Researcher: The target is a DUF4160 domain-containing protein from Cytophagales, or possibly one domain of it, and the binder is a nanobody.

Target sequence: MPTVLYVNGYRFFFWMNEHEPIHIHVEKGKCHARIVLVPDIVVSYNHGFKRNEMRTIMDIIICNYEKIIQSWHNAFNK

Starting nanobody: QVQLVESGGGLVQPGGSLRLSCAASGRLFRLIPMNWVRQPPGKGLEWVSGISGSGKITTYADSVEGRFTIIRDNDKKMVYLQMTSLKTEDTAVYYCAKGGTPGNLPYLLYEGQGTQVTVSS

Modelled complex:
């Protein structure tokens, strides 16, 4: 799975499922989350991340939103 | 960085009305679904209402449907909860929350101190 960002120990990557809404996965240690990016930015799954960690994850996504979307299109020709 | 600041709470009598406000900051507000959650005295959090980023889709808990209205203003980065026909069981601290699927409390991100609503004779 291609890594899109690696920031502060958080690895952001795409899962190989081109039939789902544009989304990004994030992991650190045993924790894992999935964030849908379009049409809205929505946390759809969170295993283990605390609220302050999810806030940090969301801030990273928001700061890099346009790059993440472009990387999705490049990876999946969409 | 996104910050959420709730306001507009107060003491009201049963049957009364109140409008809560949530001021947001940060970019891409119009892409972030918003929610109200509440914590009654001595109880856990309860989801109240949600609104999509565009504002076109709204959802309500059964206990408040028909009495509460969620509204957003994307230009001003504000979310509101218009409450009418208030009942004593609506007494709670109300929090504004971002992200997550409506009704799915563990995925909602709330940051503020909340605003107290007290419905009492």
């Amino acid at each position: 799975m291609p890594t899109v960002l690696y920031v502060n120990g958080y690895r952001f990557f795409f899962w190989m499922n081109e039939h789902e809404p544009i989304h990004i996965h994030v992991e650190k240690g045993k924790c894992h989350a999935r964030i849908v990016l379009v049409p809205d930015i929505v946390v759809s799954y969170n295993h283990g991340f605390k609220r302050n960690e999810m806030r940090t994850i969301m801030d990273i996504i928001i700061c890099n939103y346009e790059k993440i979307i472009q990387s999705w299109h490049n990876a999946f020709n969409k | 960085q996104v910050q959420l600041v709730e306001s507009g709470g107060g003491l009201v009598q049963p049957g009364g009305s109140l409008r809560l406000s949530c001021a947001a900051s940060g970019r891409l507000f119009r892409l972030i679904p918003m929610n109200w959650v509440r914590q009654p005295p001595g109880k856990g959090l309860e989801w109240v209402s949600g609104i999509s980023g565009s504002g076109k889709i709204t959802t309500y808990a059964d206990s408040v449907e028909g009495r509460f209205t969620i509204i957003r203003d994307n230009d001003k980065k504000m979310v509101y909860l218009q409450m009418t026909s208030l009942k004593t069981e609506d007494t709670a601290v109300y929090y504004c929350a971002k992200g997550g699927t409506p009704g799915n409390l563990p995925y909602l991100l709330y940051e503020g101190q909340g605003t107290q609503v007290t419905v009492s004779s």

What is the site like?

Modeller: It spans a loop around target Asp40 and Ile41, a strand from Val42 to Asn46, and a helical surface from Arg51 to Glu66. The nanobody approaches with its three variable loops, CDR1, CDR2 and CDR3. Numbering is sequential along each chain, without an antibody scheme. All structures and outcomes here are computed predictions, plausible but untested by experiment.

Researcher: Each round modifies the best design so far. What does S52T do in CDR2?

Modeller: It ranks about the same and is not kept. Threonine adds a methyl group, but like serine it only grazes target Asp40.

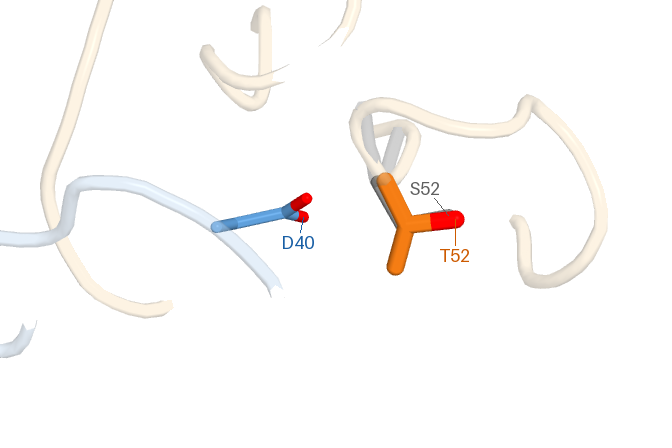
S52T beside target Asp40, with the old side chain gray, the new one orange and the target blue. Throughout, dashed lines are the polar contacts of just the one model drawn; the text goes by what most predictions agree on, which may be fewer bonds.

Researcher: And P33Y, in CDR1?

Modeller: Computed binding goes down, so proline stays. Both residues rest against target Asp40 and Val42, so the contacts don't explain the drop. Proline's rigidity may help shape the loop.

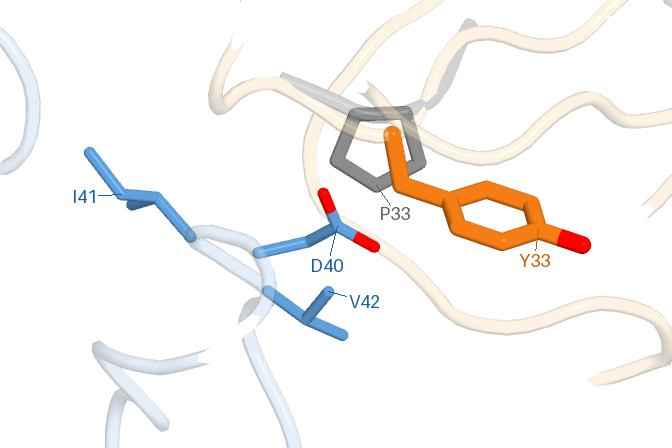
P33Y with target Asp40, Ile41 and Val42.

Researcher: What about G100I+Y107L in CDR3?

Modeller: The pair ranks worse and is dropped. Ile100 meets target Val43 more fully than glycine does, but Leu107 reaches only target Asn46, where tyrosine also covers Val43 and Tyr45. Binder Leu109 loses target Met58 too. A broad ring may suit this strand better, though neither replacement is isolated.

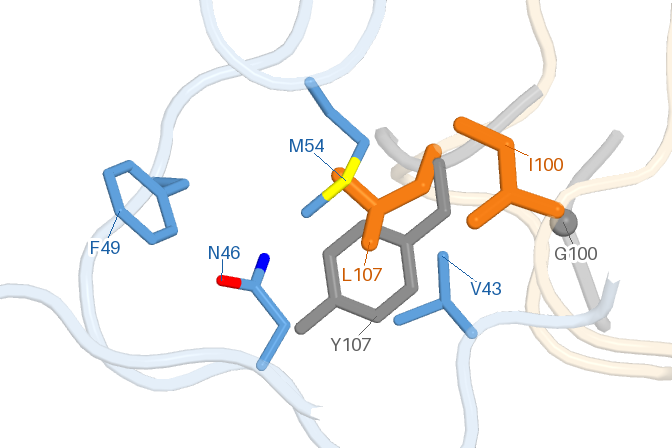
G100I+Y107L near target Val43, Asn46, Phe49 and Met54, with the old binder laid onto the new pose.

Researcher: How does P102I fare, also in CDR3?

Modeller: It comes out ahead in the prediction and is carried forward. Neither residue steadily touches the target, so the effect is probably indirect, perhaps through a freer backbone. Binder Gly100 gains a backbone hydrogen bond with target Val43, and binder Leu109 with target Arg55, although some packing is lost elsewhere.

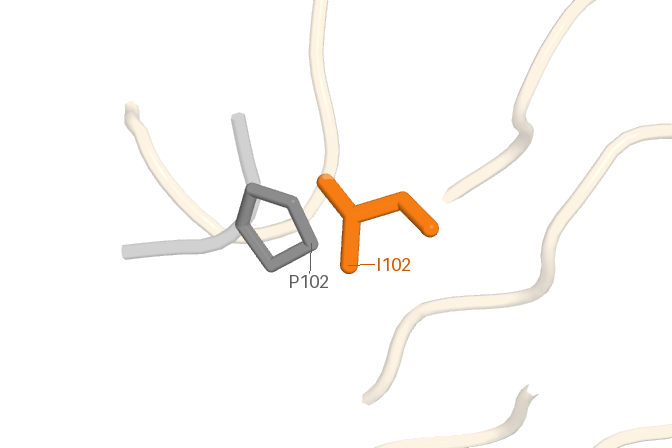
P102I, with no target residue close enough to draw.

Researcher: What happens with L31Y+S54F+L109W, across all three loops?

Modeller: It ranks far worse and is discarded. Beforehand, Leu31 lies against target Ile41 and Tyr65, Ser54 skims target Asp40, and Leu109 covers target Met54 and Met58. The variant cannot be placed reliably, so crowding by the aromatic rings is only a guess.

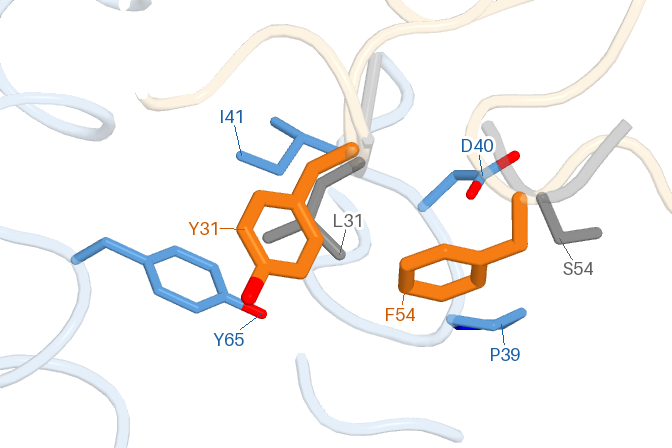
L31Y and S54F near target Pro39, Asp40, Ile41 and Tyr65, with the variant laid onto the earlier design's pose.

Researcher: And I32M+P33Y in CDR1?

Modeller: This underperforms in silico, and neither is kept. Met32 settles against target Ile62, which isoleucine hardly reaches, but Tyr33 gives up proline's contact with target Val42. Since P33Y is also unfavorable alone, it could be masking a useful change at 32.

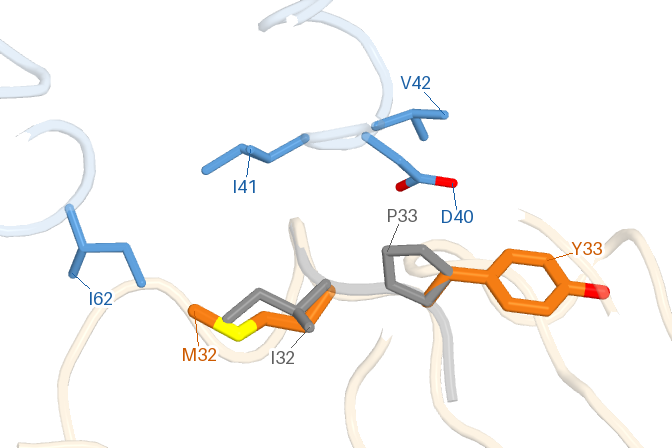
I32M+P33Y with target Asp40, Ile41, Val42 and Ile62.

Researcher: What does I32F+T101G give?

Modeller: It is expected to be a stronger binder, and both replacements join P102I. Phe32 nestles among target Ile41, Met58 and Ile62, a nonpolar patch that plausibly suits its ring. In CDR3, Gly101 brushes target Val42, while Gly100 loses its hydrogen bond to target Val43. The ring is a tempting explanation, but the credit belongs to the pair.

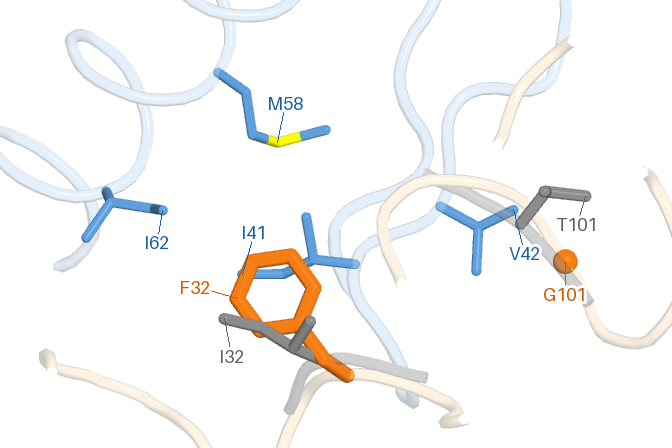
I32F+T101G with target Ile41, Val42, Met58 and Ile62.

Researcher: What about M34I, at the end of CDR1?

Modeller: Computed binding goes down sharply, so it is not adopted in this round. Neither side chain has a lasting target contact, yet binder Leu109 loses target Met58 and its hydrogen bond to target Arg55. Position 34 usually faces a nanobody's core, so a branched residue might shift the loops.

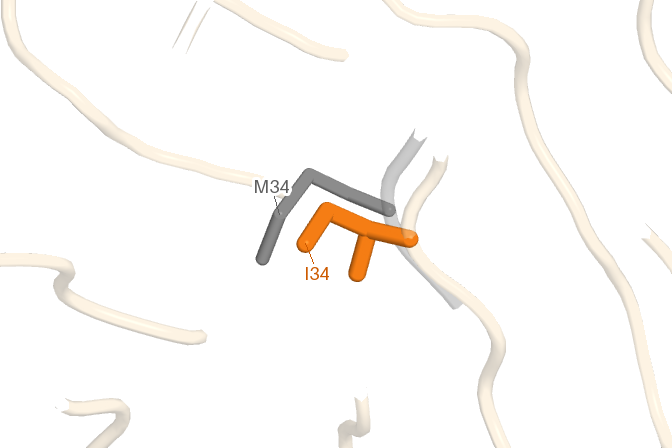
M34I, with no target residue within drawing range.

Researcher: And L31K+M34I+I57T?

Modeller: That combination outperforms the best design so far in silico, and all three are kept. Lys31 preserves leucine's backbone hydrogen bond with target Ile41 and its packing against Ile41 and Tyr65, and adds a hydrogen bond to the backbone of target Pro39. Lysine's nonpolar stem and polar tip seem to suit both jobs. Ile34 and CDR2's Thr57 make no steady target contact, and the contacts don't explain why M34I is tolerated here.

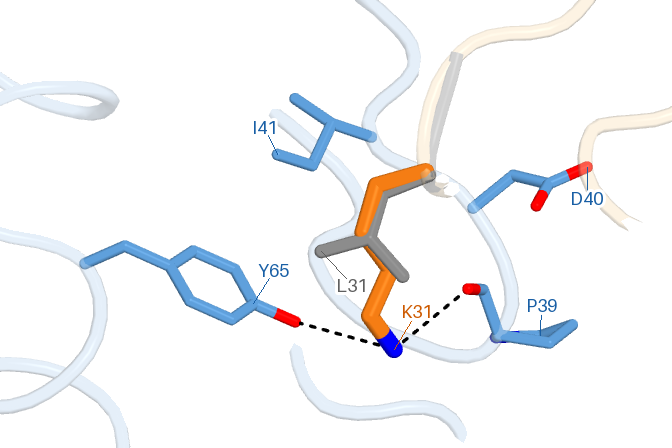
L31K with target Pro39, Asp40, Ile41 and Tyr65.

Researcher: How does L109F do in CDR3?

Modeller: It comes out behind in the prediction, so leucine remains. Leucine sits on target Met54 and Met58, whereas phenylalanine lies against target Arg51 and Arg55. Neighboring binder Tyr110 also loses target Met58 and its hydrogen bonds to Arg55 and Asp59. The ring may fit poorly against the methionines.

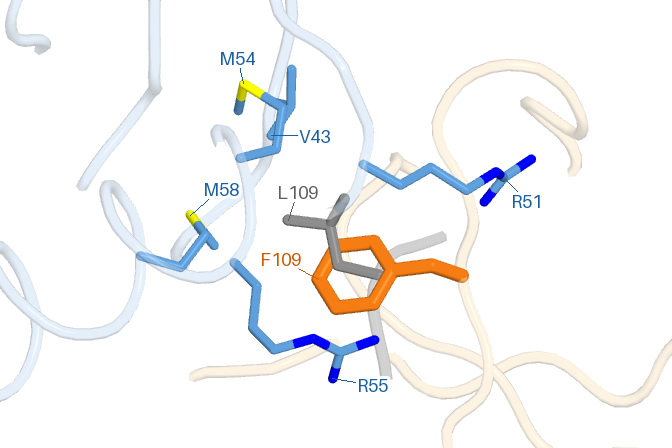
L109F with target Arg51, Met54, Arg55 and Met58.

Researcher: What comes of F32W+Y107V?

Modeller: It is expected to be a much weaker binder and is set aside. Trp32 reaches the same patch as phenylalanine. Val107, however, loses tyrosine's whole hold on target Val43 through Asn46, including a hydrogen bond to the Asn46 backbone. Valine is probably too short, though tryptophan may share the blame.

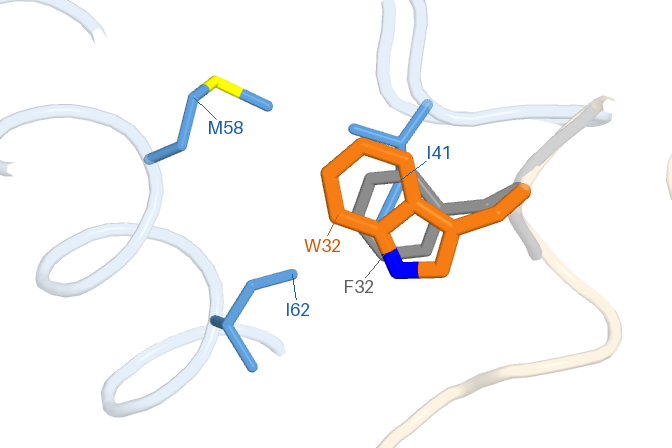
F32W with target Ile41, Met58 and Ile62.

Researcher: And G99F+L109W+Y110V, all in CDR3?

Modeller: The trio ranks far worse and is dropped. Phe99 retains glycine's backbone hydrogen bond with target Val43 and reaches target Met58, but binder Phe32 loses that methionine. Trp109 trades the target's methionines for Arg51 and Arg55, as phenylalanine does. Val110 bonds through its backbone to target Arg51, but lacks tyrosine's contacts with target Arg55, Met58 and Asp59.

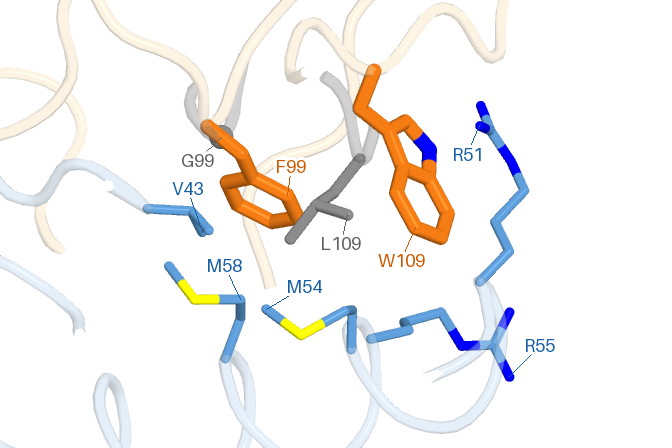
G99F and L109W with target Val43, Arg51, Met54, Arg55 and Met58.

Researcher: What about G99I+G100W?

Modeller: Computed binding goes down, and both glycines stay. Trp100 leans on target Val43, but Ile99 loses the backbone hydrogen bond to it, and binder Tyr107 lets go of much of the strand. Side chains here may obstruct the loop's close approach.

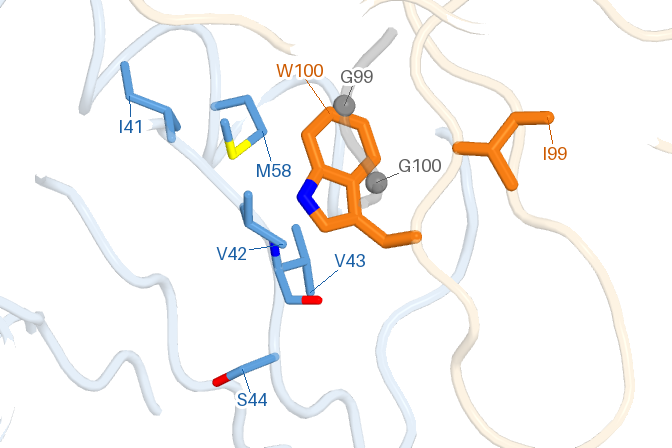
G99I+G100W with target Ile41 through Ser44 and Met58.

Researcher: How does G53H+S54H+L109Q compare?

Modeller: It falls far behind in the prediction and is not retained. In CDR2, His53 touches target Pro39 and Asp40 but loses glycine's backbone hydrogen bond to Asp40, and His54 finds no steady partner. Gln109 bonds to the backbone of target Met54 instead of covering the methionines, plausibly a poor trade on a nonpolar surface.

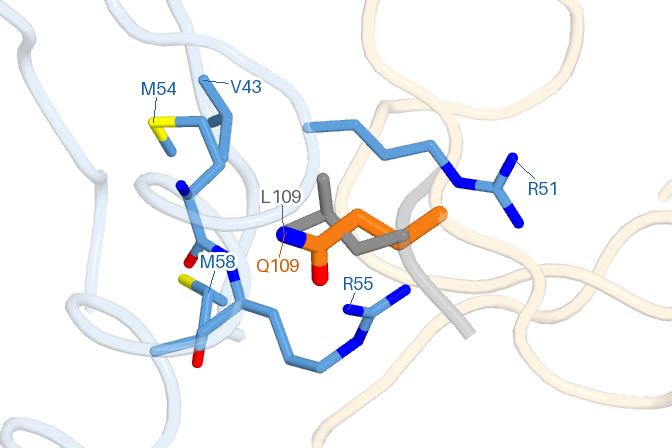
L109Q with target Arg51, Met54, Arg55 and Met58.

Researcher: And G100L+Y107F?

Modeller: The pair underperforms badly in silico and is discarded. Leu100 contacts target Val43, while Phe107 leaves the strand for target Arg51 and Met54, and binder Gly99 loses its backbone bond. The missing tyrosine hydroxyl, the bulk at 100, or both could be responsible.

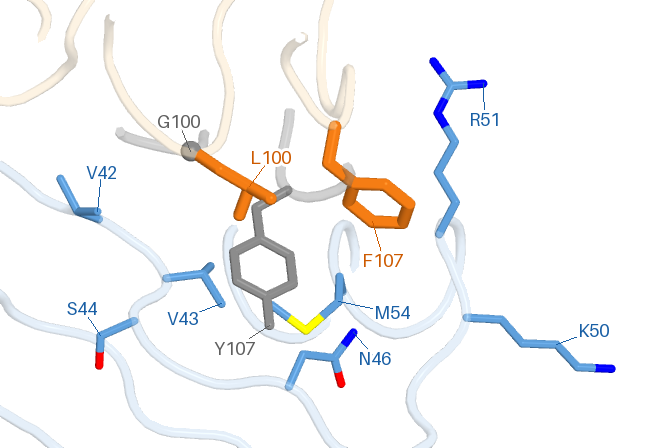
G100L+Y107F with target Val43, Ser44, Asn46, Arg51 and Met54.

Researcher: What does R27G+F32Y+P33G do in CDR1?

Modeller: Computed binding drops steeply, so none is kept. Gly27 forfeits arginine's salt bridge with target Glu66 and its hydrogen bond to the backbone of target Ile62. Tyr32 holds target Ile41 and Ile62 but loses Met58, and Gly33 only skims target Asp40. The glycines may also loosen the loop.

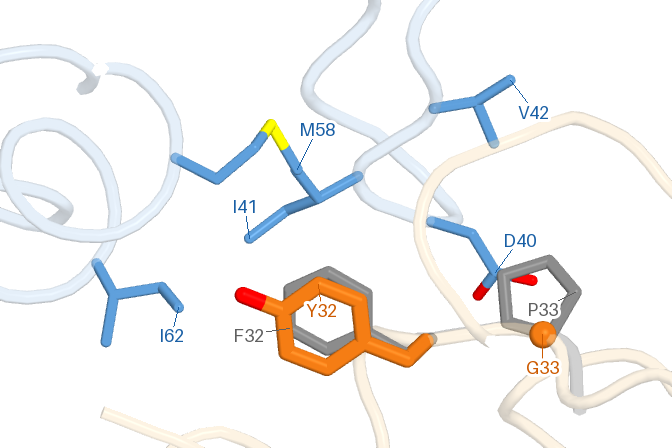
F32Y and P33G with target Asp40, Ile41, Val42, Met58 and Ile62.

Researcher: And R27S+R30N+F32E, in the same loop?

Modeller: It ranks far worse and is left behind. Ser27 also loses the salt bridge, while position 30 just brushes target Asp40 either way. Glu32 gives up phenylalanine's packing, probably because a charged group is costly to bury in a nonpolar patch.

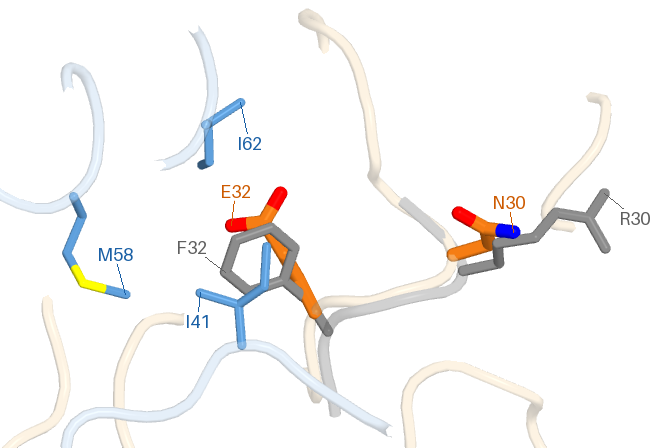
R30N and F32E with target Ile41, Met58 and Ile62.

Researcher: What about K31T+G99N?

Modeller: A much weaker binder is expected, and the best design so far stands. Lys31 and Gly99 pair their backbones with target Ile41 and Val43, respectively. Replacing both may disturb that alignment, but the variant's position is too uncertain to read new contacts.

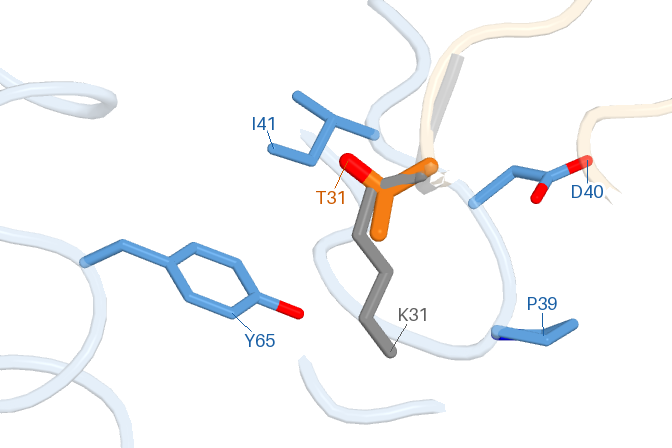
K31T with target Pro39, Asp40, Ile41 and Tyr65.

Researcher: Which design is best overall?

Modeller: The one carrying L31K+I32F+M34I+I57T+T101G+P102I. It ranks far better than the start, and its interface is predicted with confidence.

Final sequence: QVQLVESGGGLVQPGGSLRLSCAASGRLFRKFPINWVRQPPGKGLEWVSGISGSGKTTTYADSVEGRFTIIRDNDKKMVYLQMTSLKTEDTAVYYCAKGGGIGNLPYLLYEGQGTQVTVSS

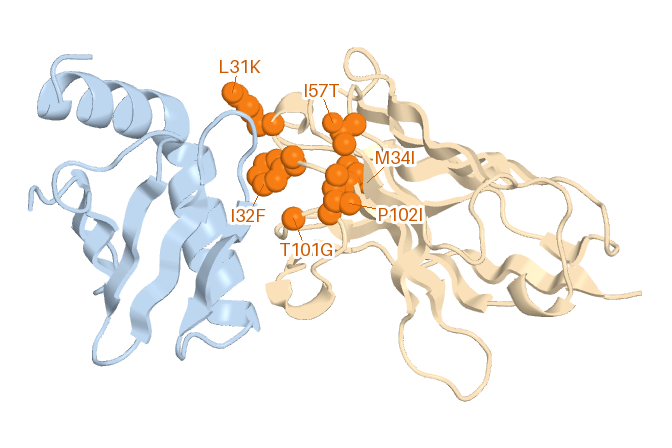
The whole final complex, with the target pale blue, the binder pale orange and side chains that differ from the start as orange spheres.

Researcher: So what does this target want from a binder?

Modeller: The predictions favor well-fitted nonpolar packing surrounded by polar anchors. In CDR1, that means phenylalanine at 32 against target Ile41, Met58 and Ile62, supported by binder Leu28 and Pro33. Long basic side chains suit the edges, with Arg27 pairing with target Glu66 and Lys31 reaching the backbone of target Pro39.

In CDR3, they favor tyrosine at 107 along the target strand, leucine at 109 on target Met54 and Met58, and tyrosine at 110 against target Arg55, Met58 and Asp59. Glycine appears to suit binder positions 53 and 99, whose backbones bond to target Asp40 and Val43.

The predictions discourage tyrosine at binder position 33 and an aromatic ring at 109. Less certainly, because the evidence comes from combined replacements, they discourage shortening 27, charge at 32, bulk at 99 or 100, a polar residue at 109, and replacing the tyrosine at 107 or 110. Positions off the interface, such as 34 and 102, also affect computed binding, so judge each replacement alongside those that accompany it.